# Antibody variants against Puccinia replication factor A protein 3

The starting design is an antibody Fv, a pair of heavy-chain (HC) and light-chain (LC) variable domains, with no reliably predicted position on its target, replication factor A protein 3 from Puccinia. All structures and effects on binding described here are computed, not measured.

Target sequence: MDVPTPRVSSSLLGQYVGQVVRISGKVISLSPELLIESSDGGQVTVGDSAACGTEITDEFIELVAKVETETRVKALDCSNLGDKYDLKLAQAVVDIIHNPNLRCERAPCF

Starting design: VH: QVQLQESGPGLVKPSETLSLTCTVSGFSVSQGYQHWVRQAPGKGLEWLGVITNTGKTHYNTPFTSRLTISVDTSKNQFSLKLSSVTAADTAVYYCARYFIGQSYHWGQGTLVTVSS VL: EIVLTQSPDFQSVTPKEKVTITCRASQSVSNRLHWYQQKPDQSPKLLIKHADDLLSGIPSRFSGSGSGTDFTLTINSLEAEDAATYYCQQTNSKPKTFGQGTKLEIK

Predicted complex (target, then binder):
């Protein structure tokens, strides 16, 4: 049984230490390590970004990454998302996924 | 803003090494990718190669044995060396950098003539 | 190596007319196709990135379209200052390559 890789933002990383997550962000710096600004504005340091099969070329990227700390992940896969990616929309999706009250809007909660 | 300026000799003898330096201001050469492109007189643009933010190089196939691209982070410069030149290497040489999320920034170009 | 073939190589055009330049890639380059304008004795100037993303400061008469192997640069209502050579470039695969260029002149 496959469990979908959870989509997170930086504020959730502490809950996922040791697990694999999907996280989107804006590239801030490539050196000394990859640094992204998550959809919620928090910065995330990304280790082992050279292990990705994809050269990082765009302002916005998505990572599949193993969480190491509240502020650090190890990259497993990287995808370029272009230069027009909407981080506010990405954060709204994360908020919906992780808020049980919003999921109840499609069905009666009483 | 980001500026790039090519420098080096405008005349090189056949069989010698063409050597150019690109000085970057407004941005660190350690952030992003540094390219060389050339244009023979009256001809189109030819991509020569790139050096990445980690120091890895990728060269266009005809140049793999003759081309060296390097970076000097302390001077905020990157360089081109092309060995064993012939008249076919006469061109305007441009340095350029890719800035993630931005367009390429190009230098003004410098003409290098290969002549006896 | 991905070969980019532009069409036409040369075009003489009346001001105010619509101009269409095509670029065909020998393999898919997704949307990693960019358009440059180069005037004599100047460095190339990027007009459009990622097939259709018009850069800030570029006149709205320029537009781009396409994906995969077939791409188009369009200039609606040509202006005299648009006389230049236009190049497509792909950055999907190394080596990064340019088309052979399209020279536009004003009649």
């Amino acid at each position: 049984m496959d469990v979908p890789t959870p989509r997170v933002s930086s504020s959730l990383l502490g809950q996922y230490v040791g697990q694999v997550v999907r996280i989107s962000g804006k590239v801030i710096s490539l050196s000394p390590e990859l640094l992204i600004e998550s959809s919620d504005g928090g910065q995330v340091t990304v280790g082992d970004s050279a292990a990705c099969g994809t050269e990082i070329t765009d302002e916005f990227i998505e990572l599949v990454a193993k969480v190491e700390t509240e502020t650090r992940v190890k990259a497993l896969d990287c995808s370029n998302l272009g230069d027009k990616y909407d981080l506010k929309l990405a954060q709204a999706v994360v908020d919906i996924i992780h808020n049980p009250n919003l999921r109840c809007e499609r069905a009666p909660c009483f | 803003q980001v500026q790039l300026q090519e420098s080096g000799p405008g005349l090189v003898k056949p069989s010698e090494t063409l050597s150019l330096t690109c000085t970057v201001s407004g941005f660190s050469v350690s952030q992003g990718y540094q390219h060389w492109v050339r244009q023979a007189p009256g001809k189109g643009l030819e991509w020569l190669g790139v050096i990445t933010n980690t120091g890895k190089t990728h060269y266009n196939t005809p140049f793999t044995s003759r081309l060296t691209i390097s970076v000097d982070t302390s001077k905020n410069q990157f360089s081109l060396k092309l060995s064993s030149v012939t008249a076919a290497d006469t061109a305007v040489y441009y340095c350029a950098r890719y800035f993630i999320g931005q367009s390429y920034h190009w230098g003004q170009g410098t003409l290098v003539t290969v002549s006896s | 190596e991905i070969v980019l073939t532009q069409s036409p190589d040369f075009q003489s055009v009346t001001p105010k007319e619509k101009v269409t330049i095509t670029c065909r890639a020998s393999q898919s380059v997704s949307n990693r196709l960019h358009w440059y304008q180069q005037k004599p004795d100047q460095s190339p100037k990027l007009l459009i990135k990622h097939a259709d993303d018009l850069l800030s400061g570029i006149p709205s008469r320029f537009s781009g379209s396409g994906s995969g192997t077939d791409f188009t640069l369009t200039i609606n209502s040509l202006e005299a200052e648009d006389a230049a050579t236009y190049y497509c470039q792909q950055t999907n695969s190394k080596p990064k390559t340019f088309g052979q260029g399209t020279k536009l002149e004003i009649k």

Residues are numbered sequentially along each chain, not by an antibody scheme. Each variant is made from the running best and compared with it, beginning with the starting design.

## The binding loops and neighboring framework

Q: What does HC G101N, in the third heavy-chain binding loop (CDR-H3), do to binding?

A: Predicted affinity falls, and glycine stays. Asparagine adds a polar side chain and limits the shapes the backbone can take. That may matter in this loop, but neither design is placed reliably enough to show the cause.

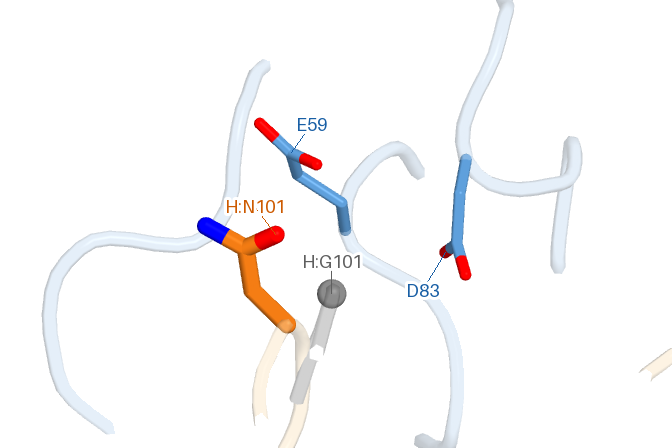
HC G101N is shown with target E59 and D83, with the old residue in gray, the new one in orange and the target's residues in blue. Throughout, dashed lines are the polar contacts of just the one model drawn; some don't hold up in repeat predictions, and the text doesn't count them.

Q: How does LC D53N, in CDR-L2, fare?

A: It is predicted to weaken binding and is dropped. Asparagine keeps roughly the shape of aspartate but lacks its negative charge, so the charge may be useful here. With both poses uncertain, no particular contact can be blamed.

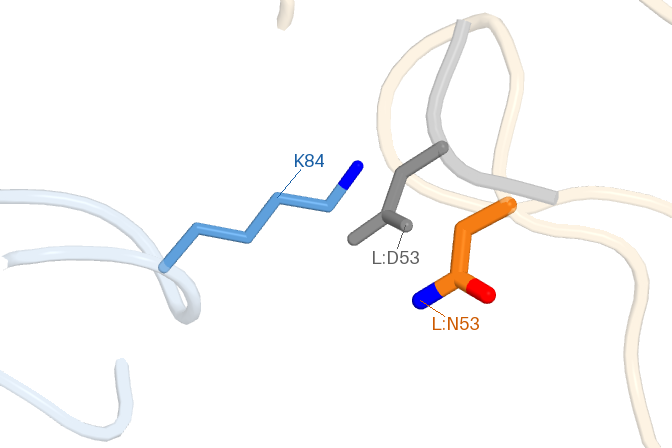
LC D53N is shown with target K84.

Q: What follows from HC Q31E, in CDR-H1?

A: Predicted affinity is about the same, and the running best keeps glutamine. The glutamate, similar in size but negatively charged, only grazes target S31. So marginal a contact may give the new charge little to do.

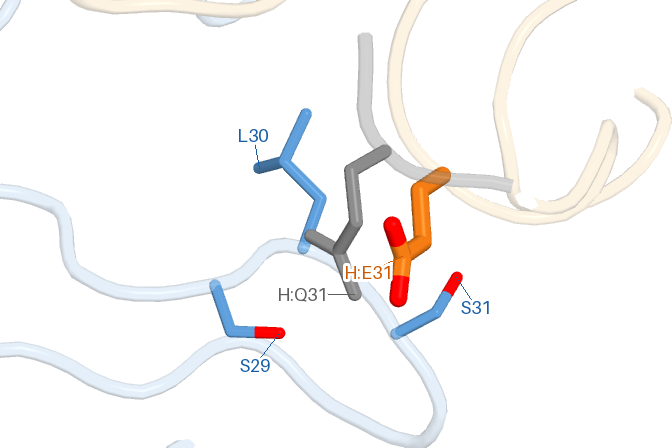
HC Q31E appears with target S29, L30 and S31.

Q: Does LC R32N, in CDR-L1, make a difference?

A: The edit is predicted to impair binding, so arginine remains. A long, positively charged side chain gives way to a short, neutral one. Charge or reach could be what is missed, though there is no dependable pose to check this against.

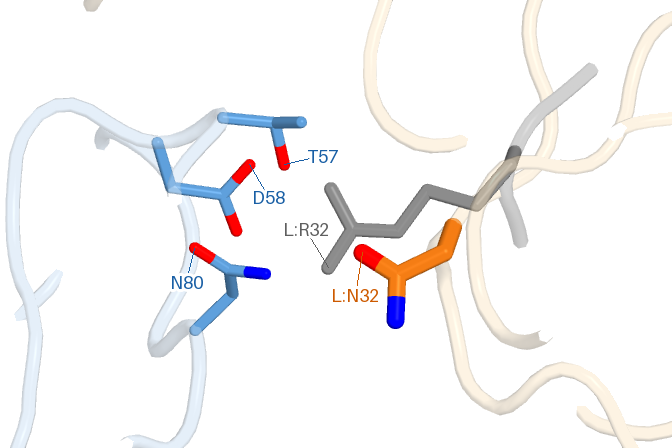
LC R32N is drawn with target T57, D58 and N80.

Q: What about LC K49L, in the framework just before CDR-L2?

A: Predicted affinity falls, and lysine is retained. Leucine is hydrophobic, and its side chain can form neither salt bridges nor hydrogen bonds. The binder's placement is uncertain before and after, so contacts cannot explain the result.

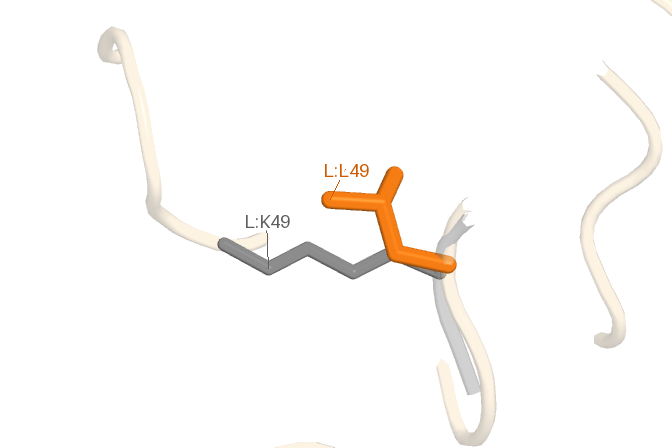
LC K49L is shown with the old binder laid onto the new pose and no target residue close enough to draw.

Q: How does the design respond to HC N53D, in CDR-H2?

A: This edit is predicted to diminish binding and is set aside. It introduces a negative charge with almost no change in size. That suggests an acid is unwelcome here, although neither design has a settled pose that would show why.

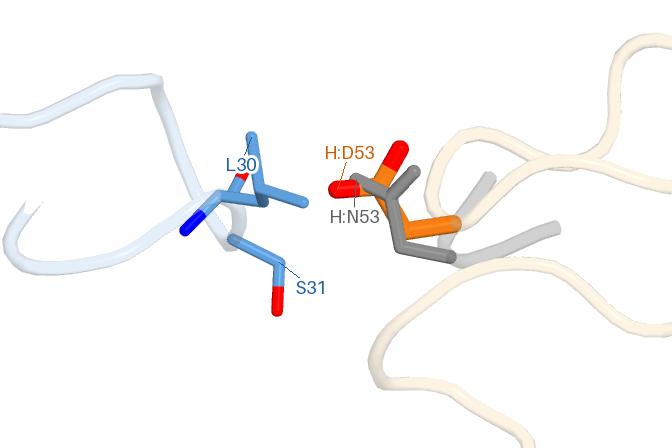
HC N53D appears with target L30 and S31.

Q: What happens with LC R32S, in CDR-L1?

A: Serine is predicted to weaken binding, and the starting design remains the running best. Again the pose is unreliable. Since both asparagine and serine fall short, a small polar group seems to be no substitute for arginine's length and charge.

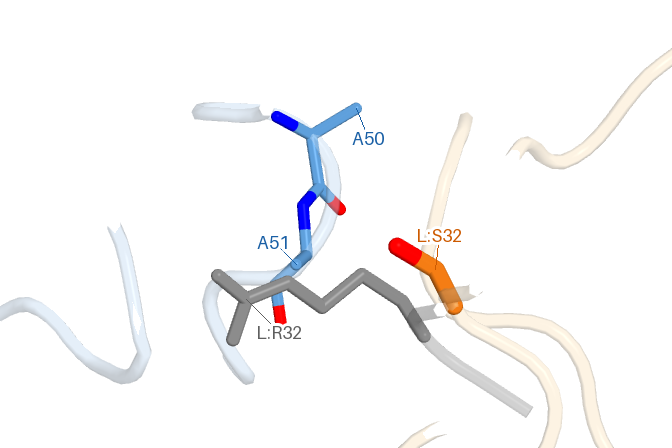
LC R32S is shown with target A50 and A51, with the old binder laid onto the new pose.

Q: What is the effect of HC Y33T, in CDR-H1?

A: Predicted affinity falls, so tyrosine stays. Threonine also carries a hydroxyl, but holds it close to the backbone and has no aromatic ring. The ring or its reach may matter, though the uncertain poses leave this open.

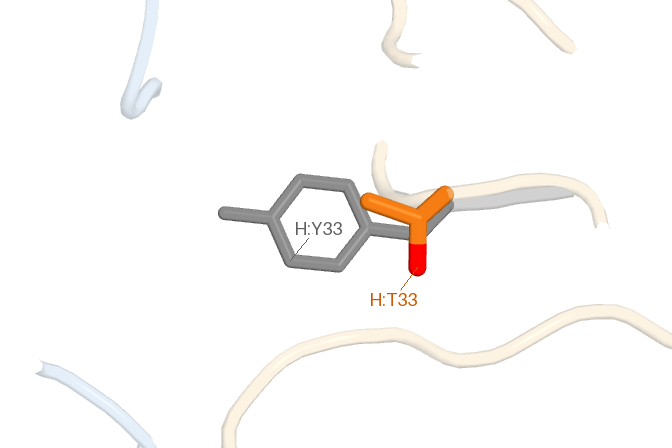
HC Y33T is shown with the old binder overlaid on the new pose and no target residue near enough to include.

## The heavy-chain loops

Q: What does HC I100P, in CDR-H3, do?

A: Predicted affinity rises sharply, and this variant becomes the running best. The isoleucine design had no trustworthy placement, whereas the proline rests against target V27, L30, I56, T57 and D58. Its compact, nonpolar ring suits the valine, leucine and isoleucine in that patch. Proline also restricts the backbone, so it may hold CDR-H3 in a shape that fits this surface.

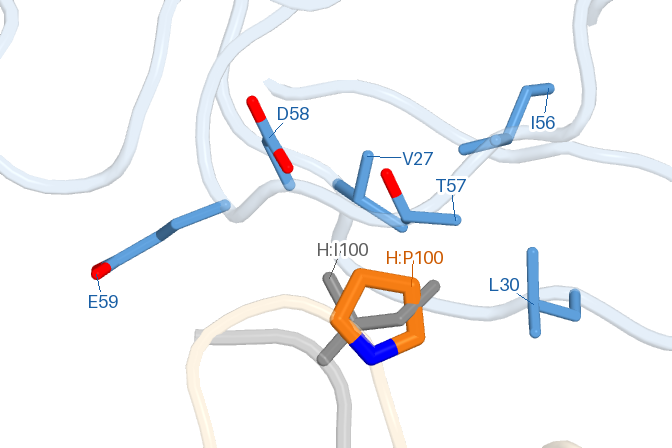
HC I100P is drawn with target V27, L30, I56, T57, D58 and E59.

Q: With that proline in place, how does HC N53Y fare in CDR-H2?

A: It is predicted to strengthen binding and is carried forward. Asparagine lay against target L30 and hydrogen-bonded to its backbone. Tyrosine gives up the hydrogen bond but keeps the packing, offering the leucine a broad aromatic surface.

Elsewhere, HC F99 gains contact with target I28, and the salt bridge to target K84 passes from LC D53 to LC D52. The benefit may therefore come from the ring itself, from a small shift in how the binder sits, or from both.

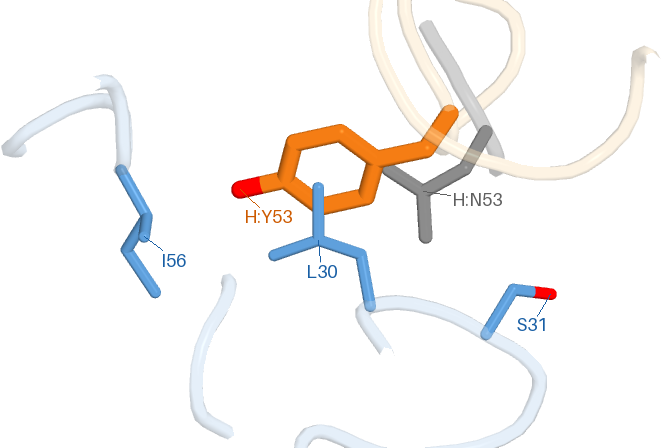
HC N53Y appears with target L30, S31 and I56.

Q: What comes of HC Y33R, in CDR-H1?

A: Predicted affinity falls steeply, and the edit is discarded. Tyrosine hydrogen-bonds to the backbone of target I56. Arginine keeps such a bond and adds packing and a salt bridge with target E55, so the contacts alone do not explain the loss.

One possibility is that confining a flexible, charged side chain costs more than the salt bridge repays. Threonine also did worse here, which hints that the position needs tyrosine's rigid ring.

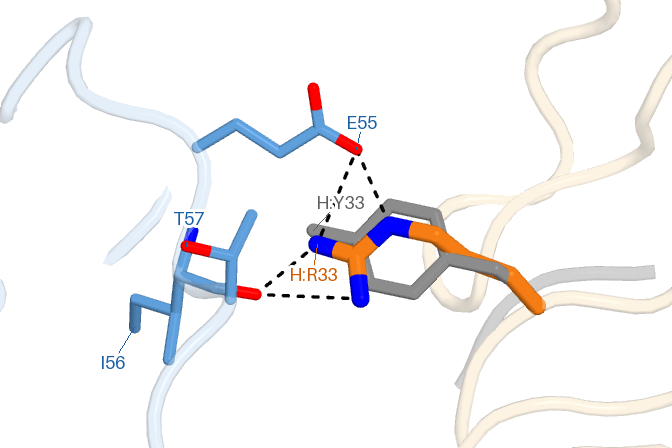
HC Y33R is shown with target E55, I56 and T57.

## CDR-L3 and CDR-H2

Q: How does LC K94Y, in CDR-L3, compare with the running best?

A: The edit is predicted to boost binding, and it joins HC N53Y/I100P in the running best. Lysine formed a salt bridge with target E55, while tyrosine hydrogen-bonds to that glutamate and lies against it. New hydrogen bonds also link HC Y33 to target E55 and HC Y53 to the backbone of target I56.

This glutamate seems to be better served by tyrosines, which supply both a hydroxyl and a packing surface, than by an opposite charge. That reading also fits the result for HC Y33R.

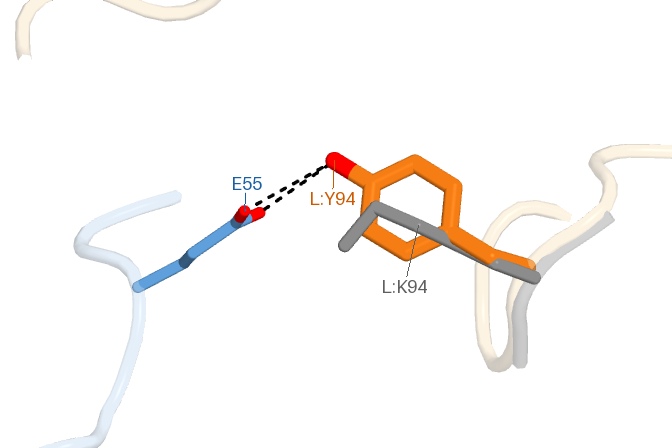
LC K94Y is drawn with target E55.

Q: And HC H58Y, in CDR-H2?

A: Predicted affinity is essentially unchanged, so histidine is kept. Histidine and tyrosine each form a hydrogen bond to target E55. Either polar ring can apparently do the job, and the larger one brings no evident advantage.

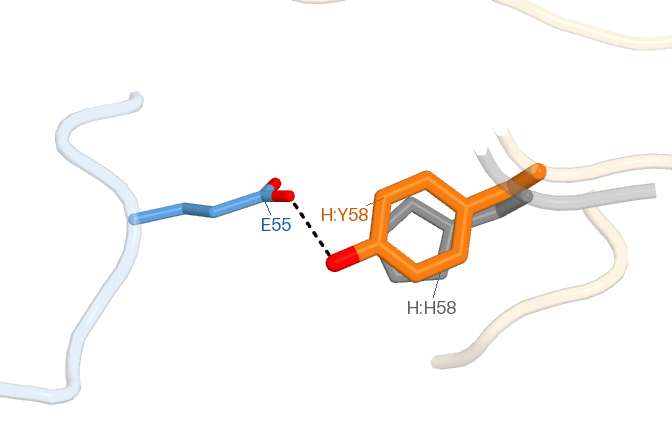
HC H58Y appears with target E55.

## Along CDR-H3

Q: What does HC Y98S change?

A: It is predicted to impair binding, and tyrosine remains. The tyrosine reaches the backbone of target T57 with a hydrogen bond, whereas serine makes no lasting contact with the target.

The losses spread to other residues. HC Y33 loses its hydrogen bond to target E55, HC Y53 loses its bond to the backbone of target I56, and HC F99 no longer rests on target I28. The large side chain at HC 98 probably supports the surrounding interface as well as making its own contact.

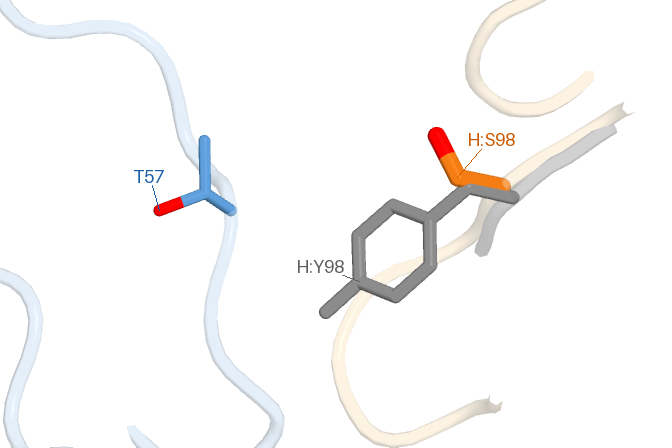
HC Y98S is shown with target T57.

Q: How does HC G101V turn out?

A: Valine is predicted to diminish binding and is not adopted. Glycine only brushes target D58, E59 and D83. Valine presses against target K26 and E59, and HC Y33 gains contact with target T57. However, HC F99 loses its packing with target V27 and S29, and HC P100 comes away from target I56.

The branched side chain may push or bend the loop out of its better fit. Asparagine also did worse here in the starting design, consistent with a need for glycine's small size or backbone freedom.

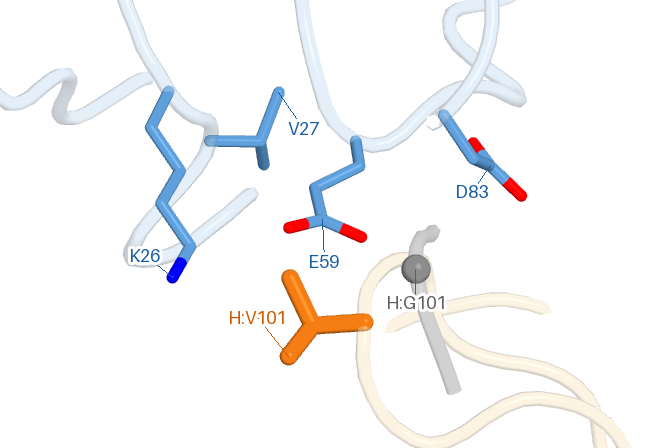
HC G101V is drawn with target K26, V27, E59 and D83.

## The whole interface

The best design overall carries HC N53Y/I100P and LC K94Y. Its predicted affinity is far above that of the starting design, and its interface is modelled with confidence.

Final design: VH: QVQLQESGPGLVKPSETLSLTCTVSGFSVSQGYQHWVRQAPGKGLEWLGVITYTGKTHYNTPFTSRLTISVDTSKNQFSLKLSSVTAADTAVYYCARYFPGQSYHWGQGTLVTVSS VL: EIVLTQSPDFQSVTPKEKVTITCRASQSVSNRLHWYQQKPDQSPKLLIKHADDLLSGIPSRFSGSGSGTDFTLTINSLEAEDAATYYCQQTNSYPKTFGQGTKLEIK

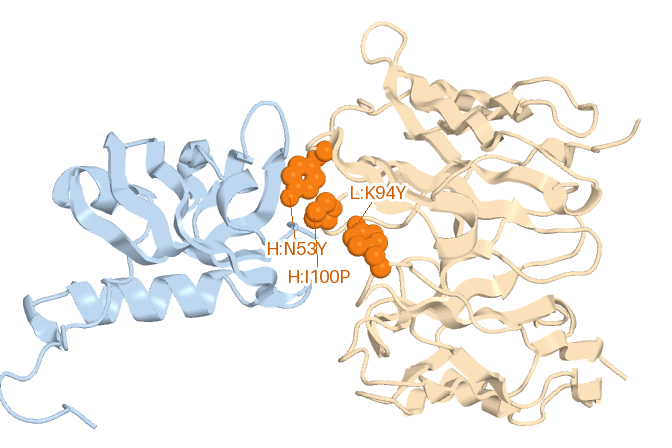
The whole final complex is shown with the target in pale blue, the binder in pale orange and the side chains that differ from the start as orange spheres.

The predictions favor a CDR-H3 that fits closely against target V27 to L30 and I56 to D58. Proline at HC 100 gives the largest predicted gain, beside an aromatic HC F99 that covers target V27 to L30. They are best flanked by a tyrosine at HC 98, long enough to reach the backbone of target T57, and a glycine at HC 101.

Around this core, the predictions favor rings that can also form hydrogen bonds. HC Y53 lies on target L30 and shares the backbone of target I56 with HC Y33, while HC Y33, LC Y94 and either histidine or tyrosine at HC 58 bond to target E55. HC Q31 adds hydrogen bonds along target S29 to S31, though glutamate did about as well in the starting design.

Complementary charges belong on the light chain, where LC R32 pairs with target D58, LC K49 with target D83, and LC D52 with target K84, against which LC D53 also rests. The predictions argue against removing the charges at LC 32, 49 and 53 or adding an acid at HC 53, although those edits were tried only while the pose was uncertain. They also disfavor shrinking HC Y33 or Y98, enlarging HC G101, and putting a positive side chain in place of tyrosine at HC 33 or LC 94, even when it forms a salt bridge with target E55.